The target was a type II toxin-antitoxin toxin of the RelE/ParE family from Chloroflexota, possibly a single domain of it. Its binding site was a mostly helical surface edged by a short strand, and the binder was a helical miniprotein of 76 residues.

Target sequence: MTNNPQILSVKFSPEARNDLADIRRYTFDQFGEDQVDAYLSKLAEGIKRVRDMPGIGRRHNEIPNDLLLVKLEQHYLIYQHVDDQIYIVRILFARSNLGRYFE

Starting binder: SEYEERLLARAREIFARVAREVGPPAGYTEERFERFRERAIRPYLEMAEPSAEESELELIERELESFARTYLRRVA

Co-folded model of the target and the binder:
Amino acid sequence: MTNNPQILSVKFSPEARNDLADIRRYTFDQFGEDQVDAYLSKLAEGIKRVRDMPGIGRRHNEIPNDLLLVKLEQHYLIYQHVDDQIYIVRILFARSNLGRYFE
Amino acid sequence: SEYEERLLARAREIFARVAREVGPPAGYTEERFERFRERAIRPYLEMAEPSAEESELELIERELESFARTYLRRVA
Repeated sequence: MTNNPQILSVKFSPEARNDLADIRRYTFDQFGEDQVDAYLSKLAEGIKRVRDMPGIGRRHNEIPNDLLLVKLEQHYLIYQHVDDQIYIVRILFARSNLGRYFE
Repeated sequence: SEYEERLLARAREIFARVAREVGPPAGYTEERFERFRERAIRPYLEMAEPSAEESELELIERELESFARTYLRRVA
């Protein structure tokens, strides 16, 4: 008997892709290029953890019930896990008012 | 991989074009492209599965162009 570990694909919504681009630009403007590399590597490591263990996210009363939230560094990763895909919906600064983004 | 090679080639084309558009002192050098590439492309290669969809590639290219302008204006 063998366990077949789930190999999940990761896709970004258009909004999440813009969020990532904004984070990169902000980090570059405020802290320079070495910090961009360091911070985005940490986000990438966190997204890999979600891919490997999609259950680490939690529900939150300010986001839709079918979405999960996990804190990665200074940002919340908002995602859903459906079948063999992790769909990243938003990447929002952790001190944001989440309700503004999911009315 | 073929996706990585295509993305890197496209990024170089975009970076070179933006360098010409921004103009001196923001000129193209290999050192500038290598530093830009490391920050612009590596996260996409590490974070998400490759996509051949034209609409997604267009979004990535617009993001690369935007960041190339920011980068070149800052380093010049």

All structures here were computed, and every change in binding is a prediction rather than a measurement. Each trial was compared with the parent, the best design up to that point, and all substitutions were in the binder.

Trial 1 combined R42H and Y44W in the binder's second helix. Arg42 had formed a salt bridge with the target's Asp37 and a hydrogen bond to its Ser41, while Tyr44 lay against target Arg17. The variant was predicted to bind more weakly and was dropped. It could not be placed reliably on the target, so the cost could have come from the lost charge, the bulkier ring or both.

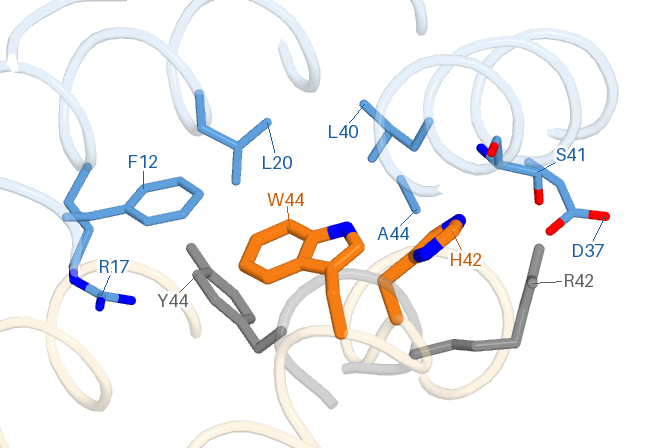
Y44W and R42H overlaid on the parent's pose near target Arg17, Asp37 and Ser41, with old side chains gray, new ones orange and target residues blue. These views use one predicted model apiece and draw its polar contacts as dashes; the text counts only contacts that most of the models share.

Trial 2 made E49S and R74Y. Loop residue Glu49 had touched the target's Ser9 and paired backbones with its Val10; Arg74, in the third helix, had rested on target Phe28, hydrogen-bonded to the backbone of Phe28 and Asp29, and formed a salt bridge with Asp29. Computed binding fell sharply, leaving no trustworthy pose. Tyrosine cannot supply that salt bridge, though the serine may also have contributed.

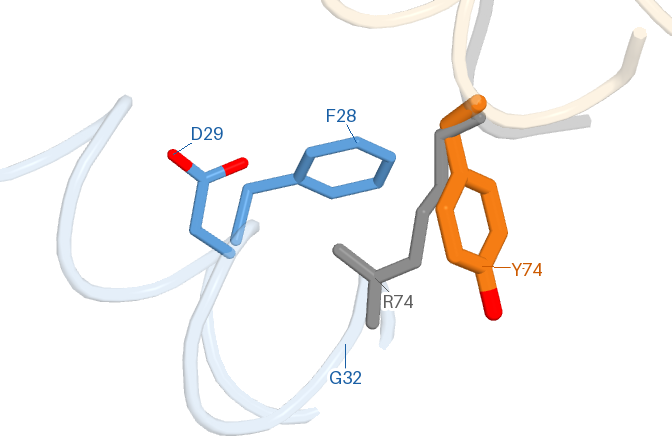
R74Y overlaid on the parent's pose beside target Phe28, Asp29 and Gly32.

In trial 3, A48K and F67Y replaced a loop alanine lying against the target's Val10 and Phe12 and a ring lying against its Arg24 and Phe28. The calculation strongly disfavored the pair. The pose was uncertain, but both substitutions put polar groups into largely nonpolar contacts.

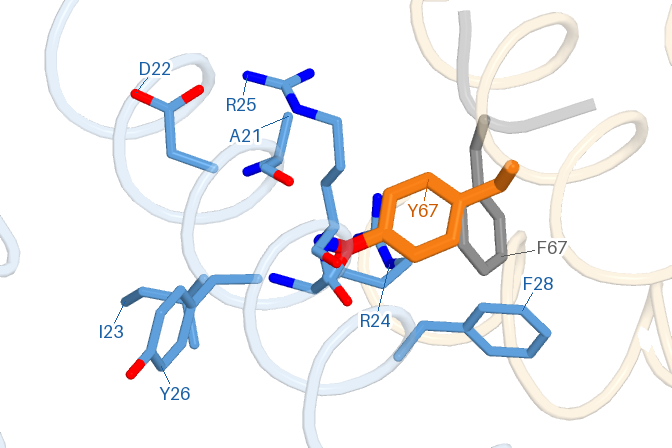
F67Y near target Arg24, Arg25 and Phe28.

Trial 4 tested Y44F alone, removing just the hydroxyl from the ring beside target Arg17. This was predicted to weaken binding greatly, and no dependable pose remained. The hydroxyl had shown no hydrogen bond to the target, so the contacts did not explain the loss.

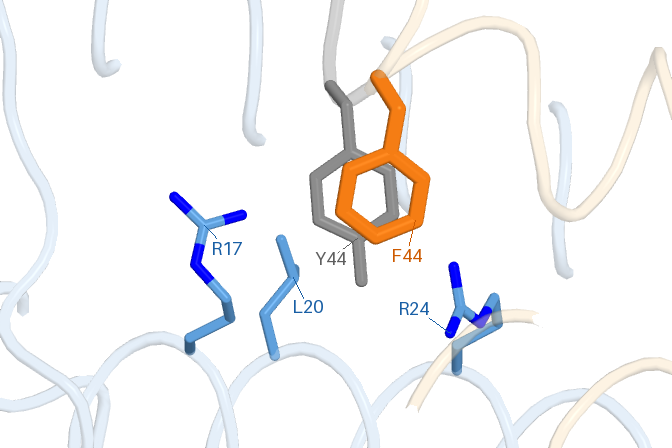
Y44F overlaid on the parent's pose near target Arg17, Leu20 and Arg24.

Trial 5 shortened the third-helix glutamate that formed a salt bridge with target Arg17, through E56D. The variant was far inferior by the score, and its placement was unclear. Aspartate keeps the charge, but perhaps it lacked the reach or suited the helix less well.

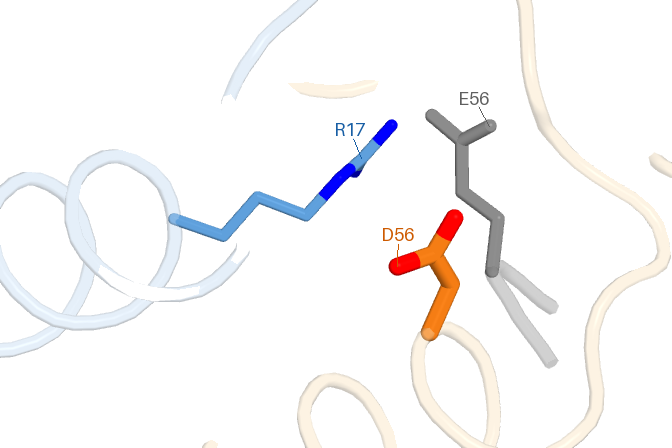
E56D beside target Arg17.

Trial 6 joined E56D to E63L and T70L. Besides Glu56 and its salt bridge, this altered Glu63, which touched the target's Arg17 and Ala21, and Thr70, which touched its Phe28. Computed binding went far down, without a credible pose. Since E56D alone had done similar damage, the result said little about the leucines.

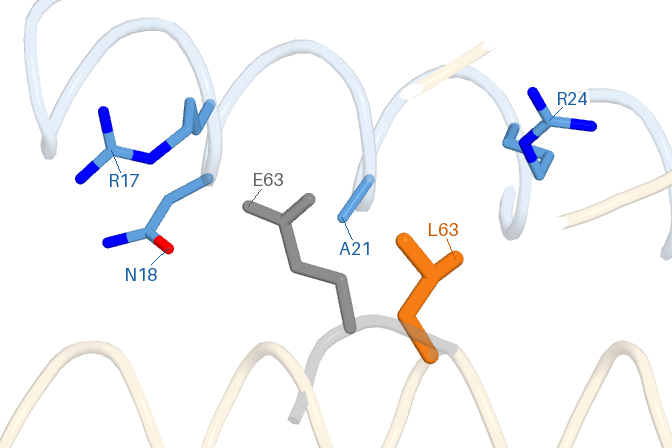
E63L near target Arg17, Asn18, Ala21 and Arg24.

Trial 7 brought together R42L, E46Q and F67L. Arg42 had engaged the target's Asp37 and Ser41, Glu46 only grazed its Ala44, and Phe67 covered its Arg24 and Phe28. Much weaker binding was predicted, with no settled orientation. Losing both a charge pair and an aromatic contact was a plausible cause.

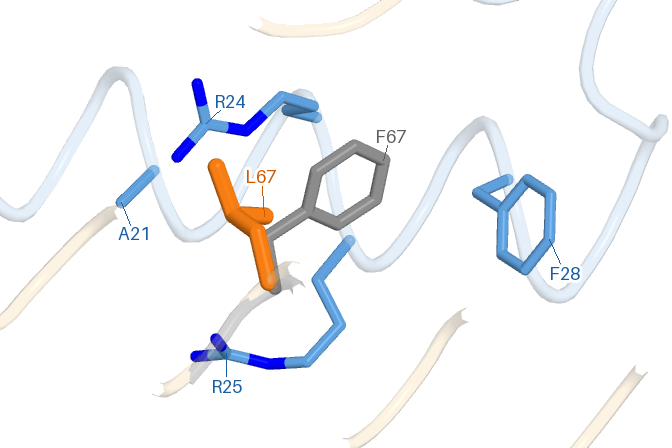
F67L overlaid on the parent's pose near target Ala21, Arg24, Arg25 and Phe28.

Trial 8 introduced R35E, R39Y and A48P. Arg35 had paired with target Glu33; Arg39 had contacted target Glu33 and Val36 and paired with Asp34; Ala48 sat against the target's strand. The set was heavily disfavored by the calculation, and the complex was poorly defined. Stripping positive charge from opposite an acidic patch probably hurt, although proline could also have distorted the loop.

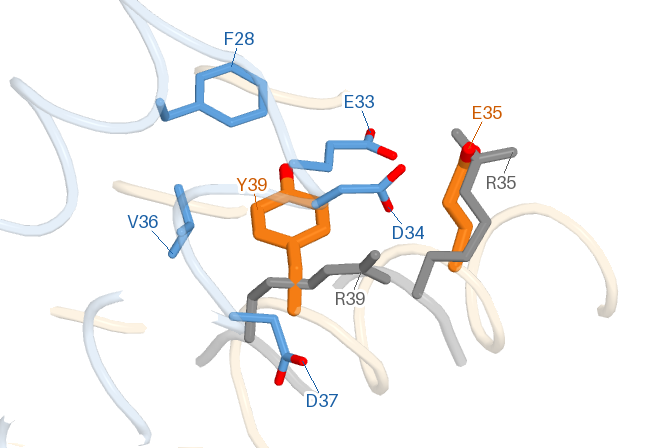
R39Y and R35E near target Glu33, Asp34, Val36 and Asp37.

Trial 9 comprised P43A, Y44F and R74L, at residues touching the target's Leu40, its Arg17, and its Phe28 and Asp29, respectively. It scored as far inferior and gave no reliable pose. Y44F had already been costly alone, so the other substitutions could not be judged.

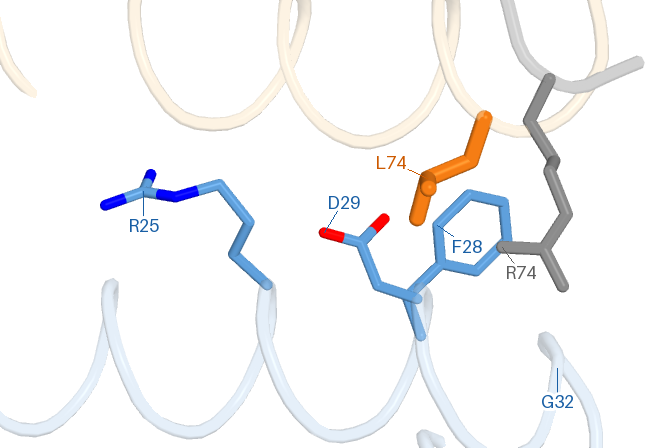
R74L overlaid on the parent's pose near target Arg25, Phe28 and Asp29.

Trial 10 paired E38R with Y71H. Glu38 had sat near the like charge of target Asp37, while Tyr71 lay against target Phe28 and Glu33 and hydrogen-bonded to the latter. Computed binding dropped steeply, and the starting design remained the parent. With the pose in doubt, one possibility was that histidine was too short to preserve the tyrosine's contacts.

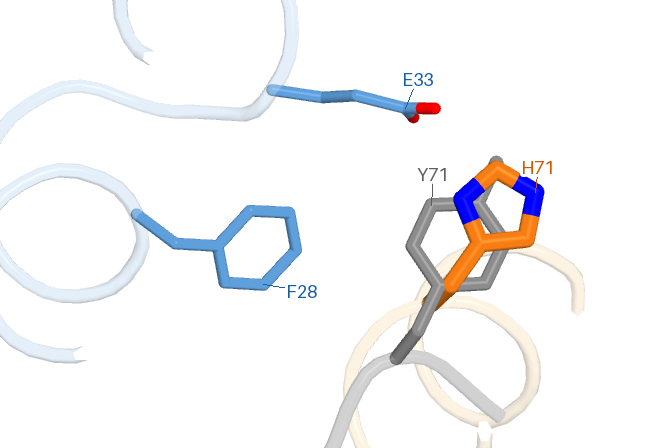
Y71H beside target Phe28 and Glu33.

Trial 11 made Y44E, S66E and T70L. Tyr44 had leaned on target Arg17, Ser66 had hydrogen-bonded to target Arg25, and Thr70 had touched target Phe28. This variant was predicted to bind much more tightly and became the parent. Glu44 formed salt bridges with the target's Arg17 and Arg24, Glu66 formed one with its Arg25, and Leu70 spread across its Arg25, Phe28 and Asp29. Acids facing arginines and broader nonpolar packing probably both helped, but no substitution was isolated.

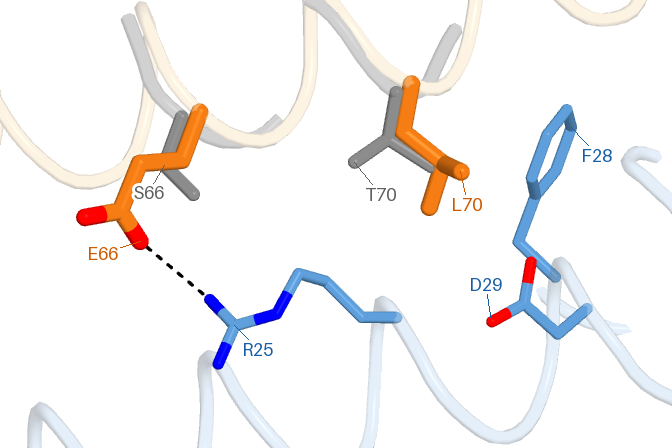
T70L and S66E near target Arg25, Phe28 and Asp29.

Trial 12 tried A48T and E63Y, where the alanine had met the target's Val10 and Phe12 and the glutamate its Arg17 and Ala21. The pair was predicted to weaken binding markedly and was discarded. No convincing pose emerged; either larger side chain may have crowded a close contact.

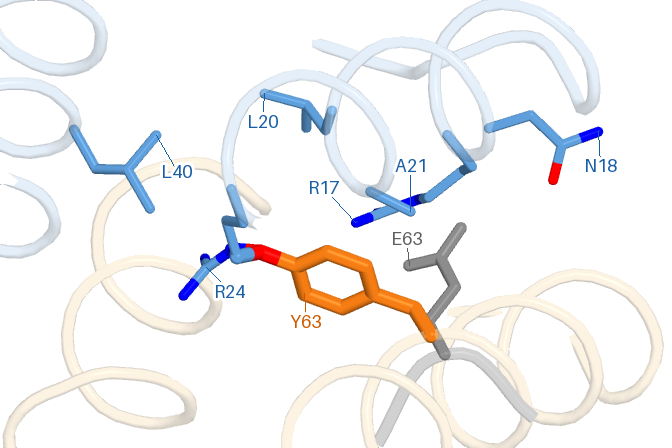
E63Y near target Arg17, Ala21 and Arg24.

Trial 13 changed that same glutamate against target Arg17 and Ala21, this time by E63L alone. Computed binding went up, and the substitution was kept. Leucine touched the same residues, likely suiting the alanine and the aliphatic stem of the arginine better than a carboxylate had. Binder Leu59 also came to rest on target Arg17, while the salt bridge to target Asp37 passed from binder Arg42 to Arg39.

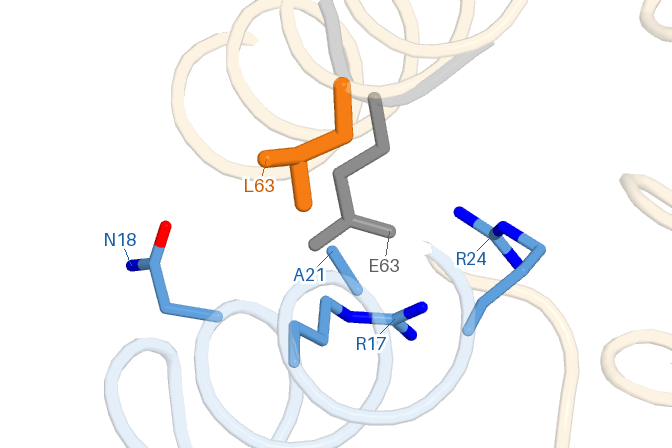
E63L beside target Arg17, Asn18, Ala21 and Arg24.

Trial 14 was R39Q, at an arginine that now touched target Val36 and formed salt bridges with target Glu33, Asp34 and Asp37. Predicted binding was essentially unchanged, so the parent stayed. Glutamine still touched the target's Glu33 and Val36, hydrogen-bonded to Glu33, and made a backbone hydrogen bond to its Arg24. These and new hydrogen bonds from binder Arg42 and Ser51 may have offset the lost salt bridges.

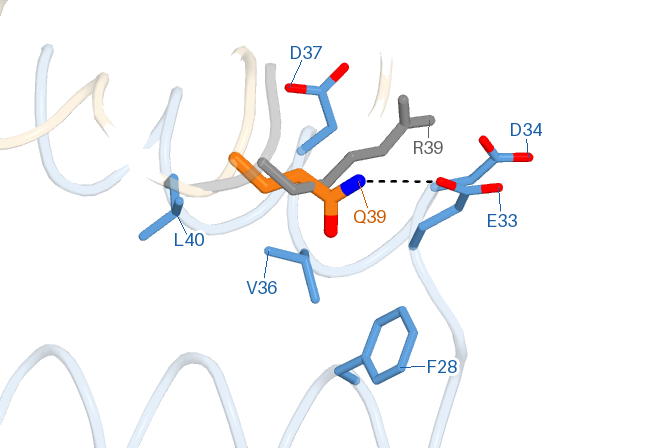
R39Q near target Glu33, Asp34, Val36 and Asp37.

Trial 15 combined E44Y and E49W. In this parent's model, Glu44 merely brushed target Leu20, while Glu49 still touched the target's Ser9 and paired with its Val10. The variant was far inferior by the score and was set aside. Tyr44 packed against Leu20, but Trp49 made no lasting contact, and binder Arg39 lost much of its hold on target Glu33 and Val36. Losing the strand pairing or the acid near the target's arginines could each have mattered.

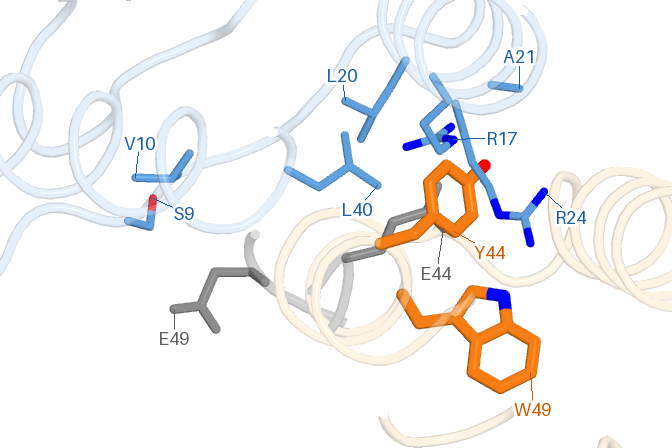
E44Y and E49W near target Ser9, Val10, Arg17 and Leu20.

Trial 16 made E38R and E49T. Glu38 was only skimming target Asp37, and Glu49 lay along the target's Ser9 and Val10. The calculation favored the pair, and both were carried forward. Arg38 remained peripheral, whereas Thr49 kept the strand contacts and added a hydrogen bond to the Val10 backbone. Threonine's hydroxyl and liking for extended backbone offered a likely explanation, though removing an acid near Asp37 may have helped too.

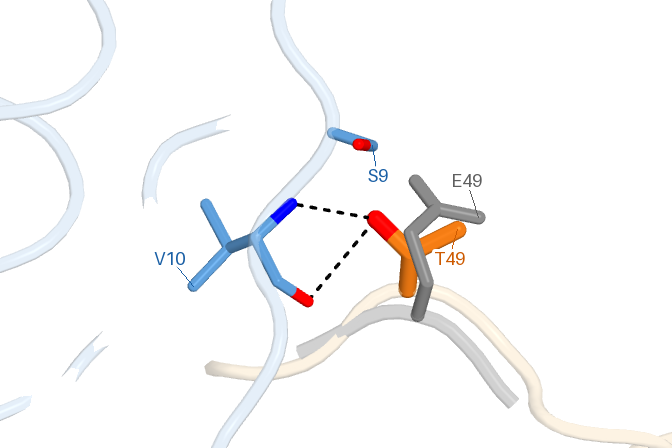
E49T beside target Ser9 and Val10.

That variant was the best overall, carrying E38R, Y44E, E49T, E63L, S66E and T70L. It had a confidently modelled interface and was predicted to bind far more tightly than the start.

Final binder: SEYEERLLARAREIFARVAREVGPPAGYTEERFERFRRRAIRPELEMATPSAEESELELIERLLEEFARLYLRRVA

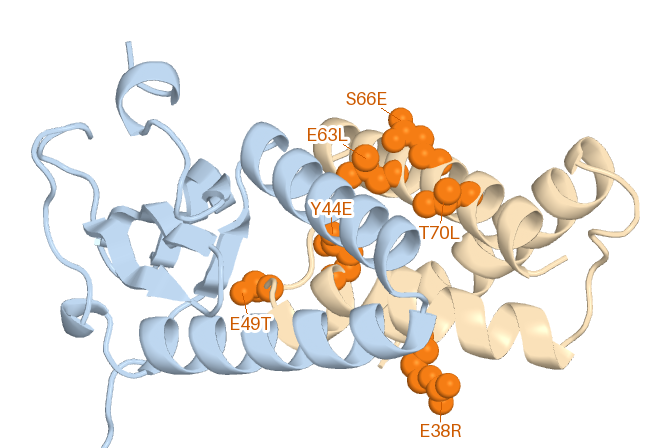
The final complex, with the target pale blue, the binder pale orange and side chains that differ from the start as orange spheres.

For this target, the predictions favored surrounding Arg17 with binder glutamates at 44 and 56 and aliphatic residues at 59, 60 and 63. Glu66 arrived with the largest gain, but its salt bridge was absent from the final model. The target's Phe28 was best covered by binder Phe67, Leu70, Tyr71 and Arg74. Binder Met47 occupied the hydrophobic patch formed by target Phe12, Leu20, Leu40, Ala44 and Ile47, although it was never varied; beside it, the preferred loop had a small Ala48 and a strand-pairing Thr49. Binder arginines at 35, 39 and 42 faced the acidic stretch from target Glu33 to Asp37, with glutamine tolerated at 39.

The clearest things to avoid, by these predictions, were aspartate at binder position 56 and phenylalanine at 44, each disfavored alone. Larger residues at 48, tryptophan at 49, tyrosine at 63 and replacements of Arg35, Arg42, Phe67, Tyr71 or Arg74 also warrant caution, though they were only tested in combination.